# Nanobody substitutions against a Paenibacillus DNA-binding protein

The target, a DNA-binding protein from Paenibacillus: MLSRNELPNNLTAKNIHDFTNIKLRTVYDLMNKSPERGGIPDVFKIGKPLYAPRESFLRWWDEQQEVGRLHKTS

The starting nanobody, numbered sequentially along the chain: QVQLQESGGGLVQAGGSLKLSCTASGLTDSNYILGWFRQIARKKREFVASIFVLNDKTNYLDSVKGRFIISRDDAKNTLYLQMNSLKPEDTAVYYCAARRRVYSGGSYVVTDYWGQGTQVTVSS

Here is the predicted structure of the unmutated complex.
Amino acid sequence: MLSRNELPNNLTAKNIHDFTNIKLRTVYDLMNKSPERGGIPDVFKIGKPLYAPRESFLRWWDEQQEVGRLHKTS
Amino acid sequence: QVQLQESGGGLVQAGGSLKLSCTASGLTDSNYILGWFRQIARKKREFVASIFVLNDKTNYLDSVKGRFIISRDDAKNTLYLQMNSLKPEDTAVYYCAARRRVYSGGSYVVTDYWGQGTQVTVSS
Repeated sequence: MLSRNELPNNLTAKNIHDFTNIKLRTVYDLMNKSPERGGIPDVFKIGKPLYAPRESFLRWWDEQQEVGRLHKTS
Repeated sequence: QVQLQESGGGLVQAGGSLKLSCTASGLTDSNYILGWFRQIARKKREFVASIFVLNDKTNYLDSVKGRFIISRDDAKNTLYLQMNSLKPEDTAVYYCAARRRVYSGGSYVVTDYWGQGTQVTVSS
């Protein structure tokens, strides 16, 4: 599993799978889904594979990892 | 839209076990953190356990680690909390919760959904 500093500037679905442990099929779905429906933002395509920019992916991932401490009332 | 319903609470002796269930409806787009919270009388609601739906990664309150097990059944849209080795200090109202985060308008919007709660009472 890669550390944050070892991630490439543009991530393939396999990179995201390896970093997050999200099933590869689900990663493809997230890369094809709009951000408003929970998808990874700024996904683009060069040739066959889809890519997510590192900054966009990490921002999305960090938002998904906010667990446990609900600061709803304050 | 999103509705959460807990069940399985009750009275149990110290050292005993209970399994809580939470049926969820209206969950769409699968980017949820599901969890259990509890409110001990006259205290703030506290985090107990969570599971991230996309990769099943779990987190636990330190005082329940090794005793409580969160799990889910995707086919039944049901979240579980297996509570073992129960202690009187585990007495609380237990709430099922879901947290959704989506990108909208240049930032992430957080929405939390809560069930009605189920009472767990552990007698010594």

All structures and effects on binding described here are computed predictions, not laboratory measurements.

## 1. Y108→R

This CDR3 mutant is predicted to bind more weakly than its parent, the starting design. The tyrosine lies against the target's helical residues R59, W60 and E63, whereas the mutant cannot be placed reliably. Arginine probably replaces the ring poorly and brings positive charge near target R59.

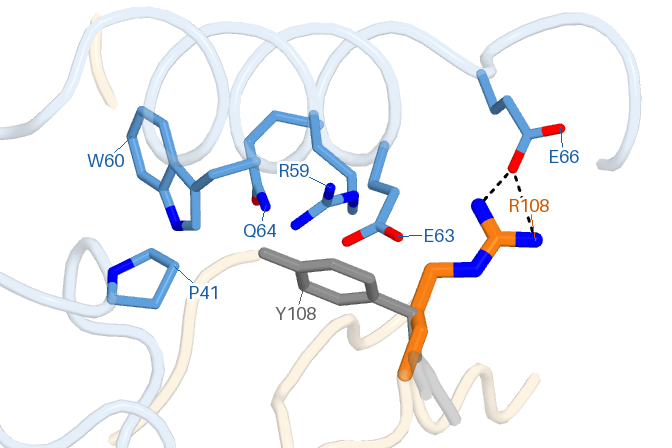
Y108→R beside target R59, W60 and E63, with the old side chain gray, the new one orange and target residues blue. Each close-up shows one of several predicted models, with close polar atoms joined by dashes; the text follows the consensus of the predictions, so the two can differ.

## 2. F52→Y and L54→V

The modelled interface deteriorates sharply with these CDR2 substitutions. In the parent, F52 meets target W61 and Q64, and L54 meets target I22, L30 and W60. The mutant has no dependable pose, so either the added hydroxyl or the shorter side chain could be responsible.

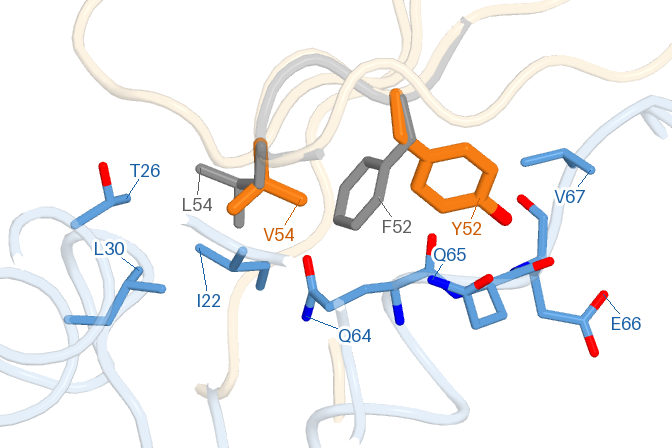
F52→Y and L54→V, overlaid on the parent's pose, near target I22, L30 and Q64.

## 3. F52→V and D112→E

The modelled interaction gets stronger, and this mutant becomes the parent. Valine gives up the ring's contact with target W61 and only grazes Q64 and Q65, while CDR3 position 112 loses its contact with target L70.

Nearby, binder L54 trades target L30 for Q64, N55 reaches target W61, and R101 gains a backbone hydrogen bond to target Q64, although V102 leaves target E36. A smaller residue at 52 may let the loops settle differently, but neither substitution can be credited alone.

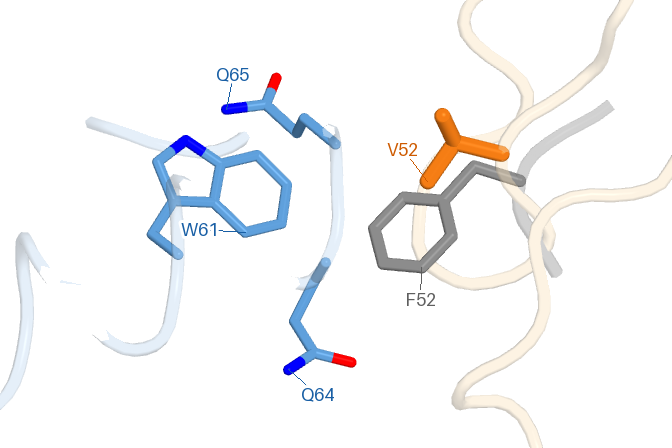
F52→V beside target W61, Q64 and Q65.

## 4. S50→M

Predicted binding is much weaker. The CDR2 serine just brushes target V67 and L70, and with methionine no convincing complex emerges. There may be too little room for a long side chain.

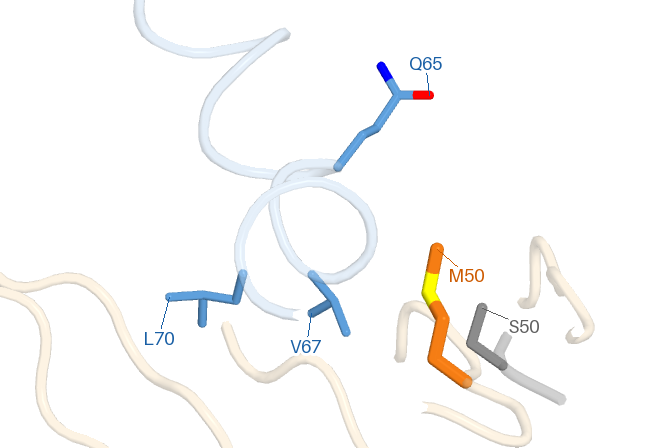
S50→M near target Q65, V67 and L70.

## 5. N31→L

The modelled interaction becomes far weaker. This CDR1 asparagine rests against target G38 and hydrogen-bonds to its backbone. Leucine is similar in size but cannot make that bond, which plausibly explains why the mutant's placement is uncertain.

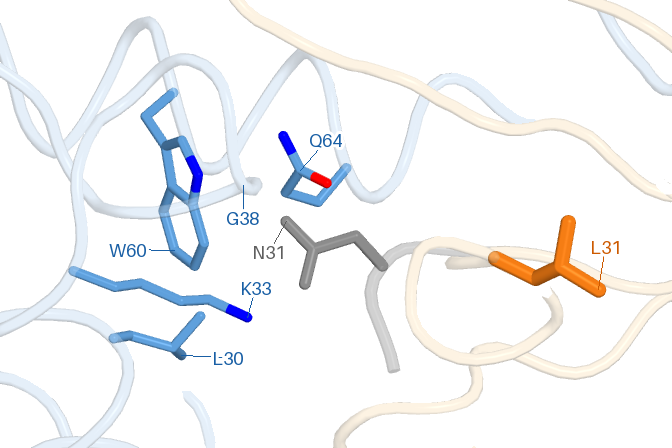
N31→L, overlaid on the parent's pose, near target K33 and G38.

## 6. L34→P

Proline at this CDR1 position makes the modelled interface deteriorate severely. L34 has no consistent target contact, so lost contacts do not explain the mutant's unreliable pose. Proline, lacking an amide hydrogen, may disrupt the strand that supports the loop.

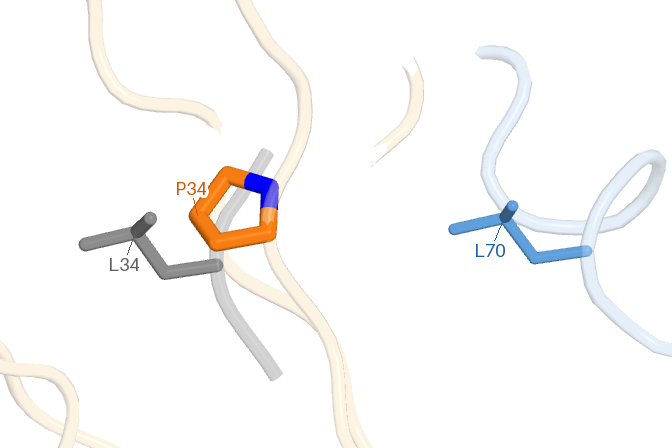
L34→P with target L70.

## 7. A97→P

This mutant is predicted to bind far more weakly. A97, at the base of CDR3, makes only glancing contact with target L70, yet the mutant finds no credible binding position. A distorted backbone at the loop's entry is the likelier cause.

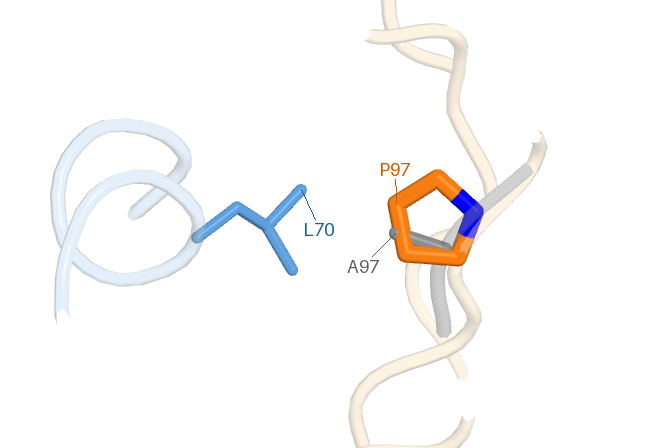
A97→P near target L70.

## 8. Y108→L

The modelled interaction gets weaker. The parent's tyrosine covers target R59, W60 and E63 and hydrogen-bonds to the W60 backbone. Leucine keeps only the E63 contact, and binder Y103 also loses its packing against target P35. Hydrophobicity alone seems insufficient without tyrosine's reach and hydroxyl.

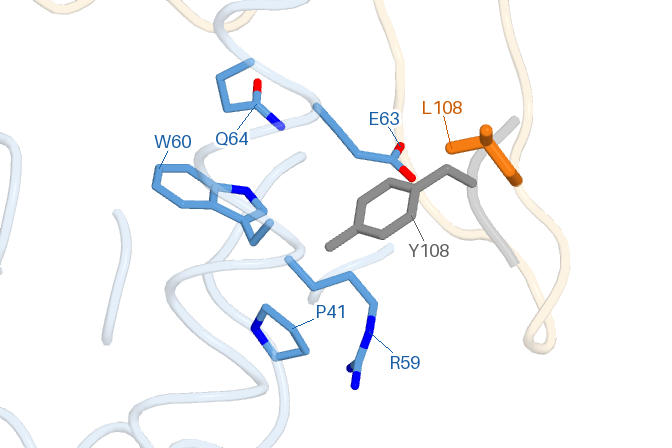
Y108→L beside target R59, W60 and E63.

## 9. R101→H and S104→G

Predicted binding is essentially unchanged by this CDR3 pair, and the parent is retained. R101 forms a salt bridge with target E63 and a backbone hydrogen bond to Q64, but sits near the like-charged R69. Histidine instead hydrogen-bonds to the side chain and backbone of E63.

Glycine drops serine's faint contact with target E36, and binder V102 shifts from target G38 to E36. Gains and losses may cancel, suggesting that the salt bridge is replaceable.

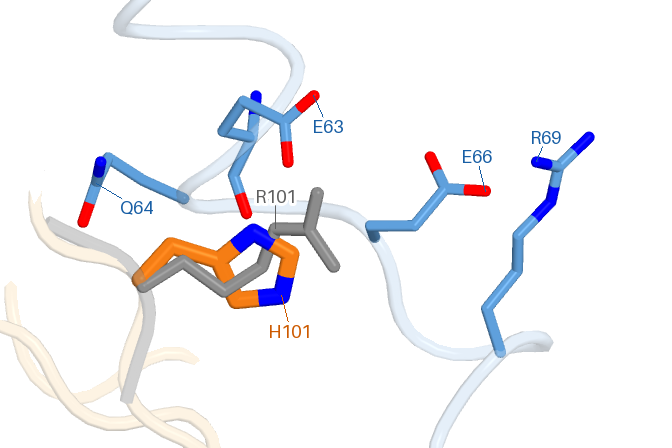
R101→H near target E63, Q64 and R69.

## 10. G35→S and N55→D

Together these substitutions make the modelled interaction much weaker, leaving no trustworthy pose. G35 in CDR1 has no regular target contact, while N55 in CDR2 touches target W61 and hydrogen-bonds to the T20 backbone. Aspartate cannot donate such a bond, but serine might also crowd the nanobody's own structure, and the effects cannot be separated.

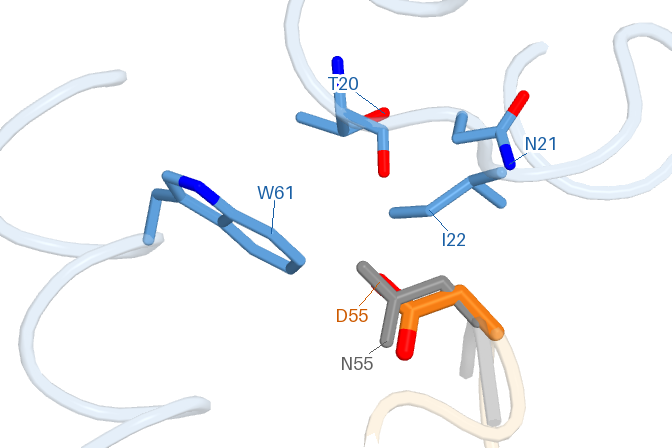
N55→D, overlaid on the parent's pose, near target T20 and W61.

## 11. I33→V

The mutant is predicted to bind more tightly and becomes the parent. In CDR1, isoleucine contacts target Q64, Q65, E66 and L70, whereas valine retains just Q65 and E66. The contacts alone do not explain the gain, though removing a methyl group may ease a tight fit.

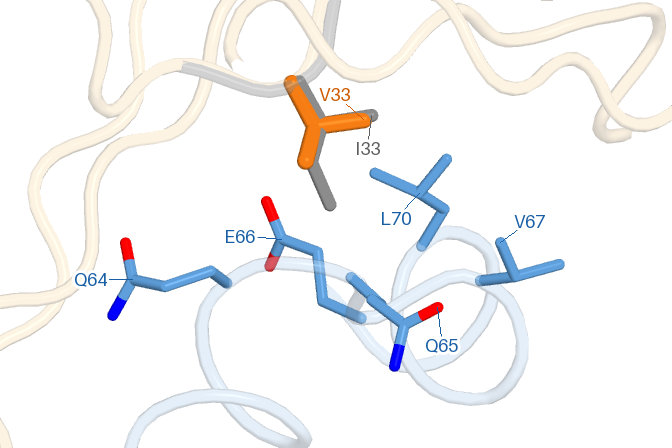
I33→V beside target Q64, Q65, E66 and L70.

## 12. N55→P

The modelled interface deteriorates greatly, and the pose becomes uncertain. Asparagine's hydrogen bond to the target T20 backbone and its contact with W61 are both at stake. Like aspartate, proline cannot donate that bond, and it may also bend CDR2 out of shape.

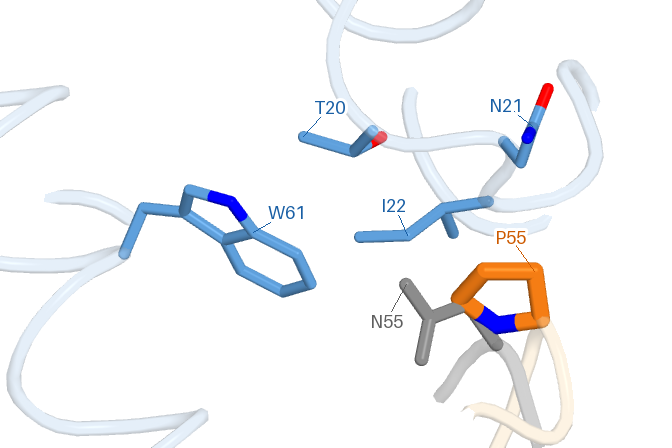
N55→P, overlaid on the parent's pose, near target T20 and W61.

## 13. R100→F and Y103→L

Binding is predicted to be far weaker with these CDR3 substitutions. Phenylalanine loses arginine's hydrogen bond to the target R37 backbone and merely skims that residue. Leucine keeps tyrosine's contact with target P35 and main-chain bond to E36, and adds a main-chain bond to P35, but no longer reaches P41.

Binder V102 gains target E36 and R37, while N55 loses target W61 and R101 its bond to target Q64. Either substitution could drive the decline.

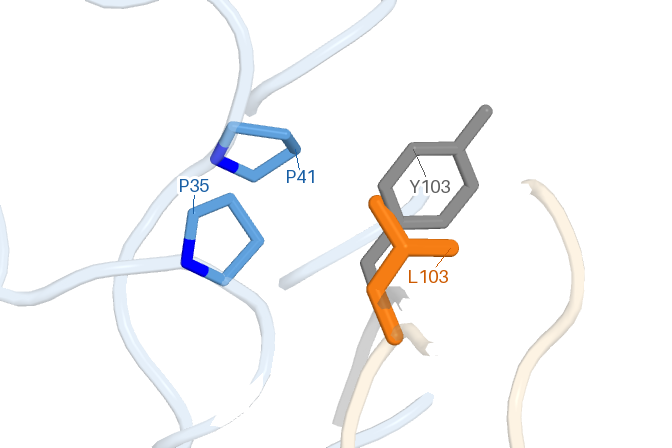
Y103→L beside target P35 and P41.

## 14. Y108→S

With serine, the modelled interaction gets weaker. Tyrosine's contacts with target R59 and W60 disappear, leaving a slight touch on E63. Binder Y103 gains hydrogen bonds to target P35 and E63, but R101 loses target E66. As arginine and leucine also fall short, the site appears to favor a large aromatic side chain.

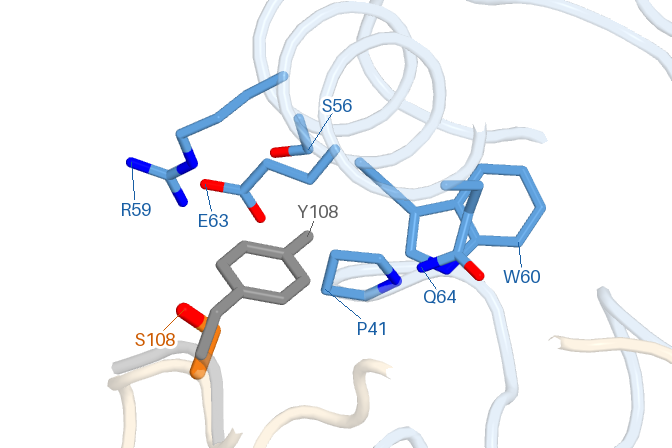
Y108→S beside target R59, W60 and E63.

## 15. L54→T

A large deterioration of the modelled interface follows this substitution. Leucine nestles among target I22, W60 and Q64, whereas the mutant has no well-defined placement. Threonine, short and branched near the backbone like the earlier valine, probably cannot fill this largely hydrophobic site.

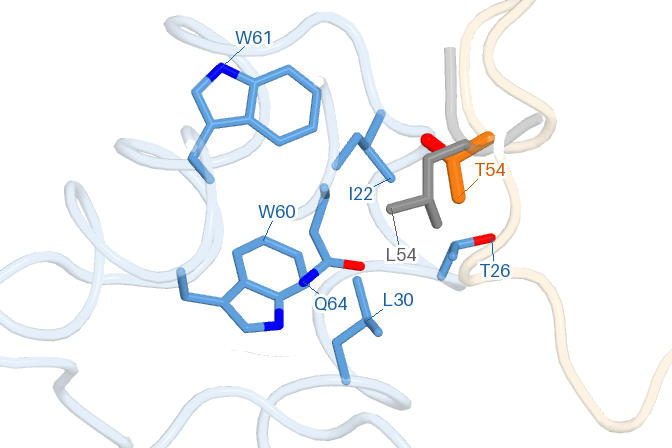
L54→T, overlaid on the parent's pose, near target I22, W60 and Q64.

## 16. R99→I

The modelled interface improves, making this mutant the parent. The CDR3 arginine has a salt bridge with target E66, a hydrogen bond to the R69 backbone and a contact with L70. Isoleucine exchanges all of these for contact with target V67.

Binder R101 also gains a hydrogen bond to the target E66 backbone and no longer sits close to R69. Nonpolar packing and reduced repulsion may together outweigh the lost salt bridge.

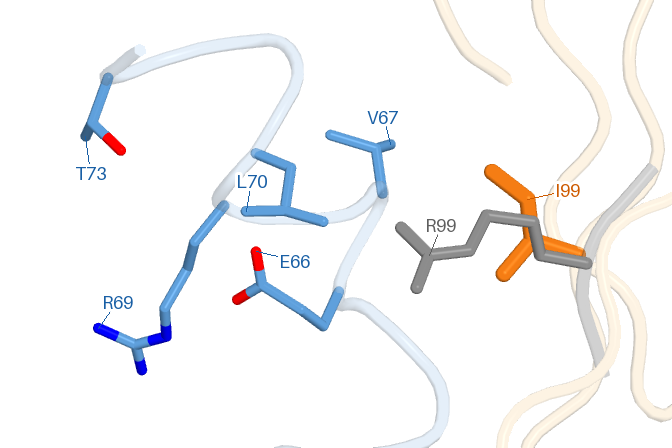
R99→I near target E66, V67, R69 and L70.

## 17. R100→I

Here the mutant is predicted to bind much more weakly. Arginine's hydrogen bond to the target R37 backbone is lost, and isoleucine makes no lasting contact. New contacts of binder L54 with target L30 and binder V102 with target E36 do not compensate. Phenylalanine also lacks this bond, consistent with a need for a long hydrogen-bond donor.

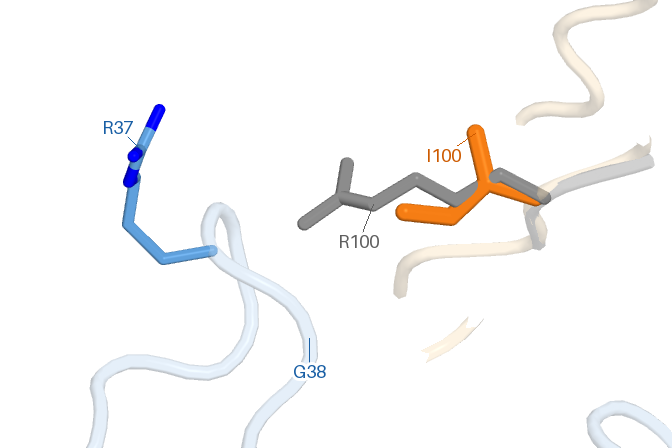
R100→I near target R37 and G38.

## 18. L54→S

The modelled interaction gets far weaker. Leucine's fit against target I22, W60 and Q64 gives way to a complex that cannot be modelled with confidence. Every shorter residue tried here accompanies a large decline, suggesting that leucine's nonpolar bulk matters.

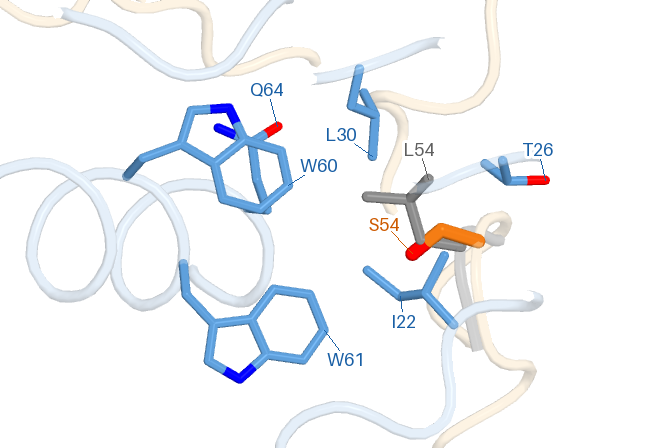
L54→S, overlaid on the parent's pose, near target I22, W60 and Q64.

## What the predictions favor for this target

The best design is mutant 16, which carries I33→V, F52→V, R99→I and D112→E. Its interface is confidently modelled, and it is predicted to bind far more tightly than the starting design.

Final sequence: QVQLQESGGGLVQAGGSLKLSCTASGLTDSNYVLGWFRQIARKKREFVASIVVLNDKTNYLDSVKGRFIISRDDAKNTLYLQMNSLKPEDTAVYYCAAIRRVYSGGSYVVTEYWGQGTQVTVSS

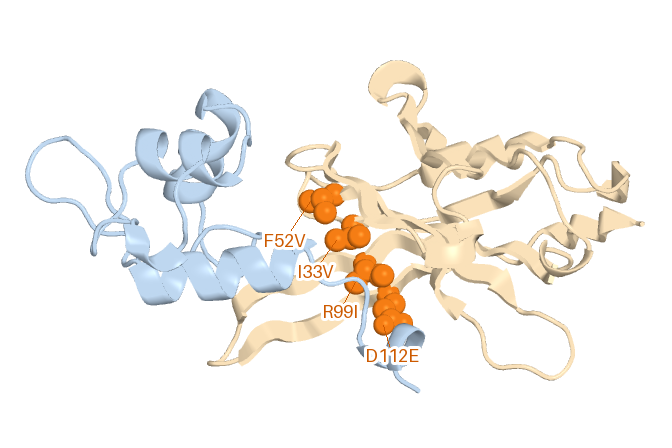
The final complex, with the target pale blue, the nanobody pale orange and side chains differing from the start as orange spheres.

The predictions favor leucine at binder position 54, against target I22 and W60, and tyrosine at 108, across target R59, W60 and E63. They also favor side chains that hydrogen-bond to the target's backbone: binder N31 to G38, N55 to T20 and R100 to R37. Binder R101 engages target E63, where histidine seems tolerated in combination with S104→G.

Along target Q65 to V67, compact nonpolar residues are preferred: valine at binder position 33, isoleucine at 99 and possibly valine at 52, which is tested only with D112→E. The models argue against shortening L54, replacing the Y108 ring, removing the hydrogen-bond donors at 31, 55 and 100, adding bulk at 50, or placing proline at 34, 55 or 97.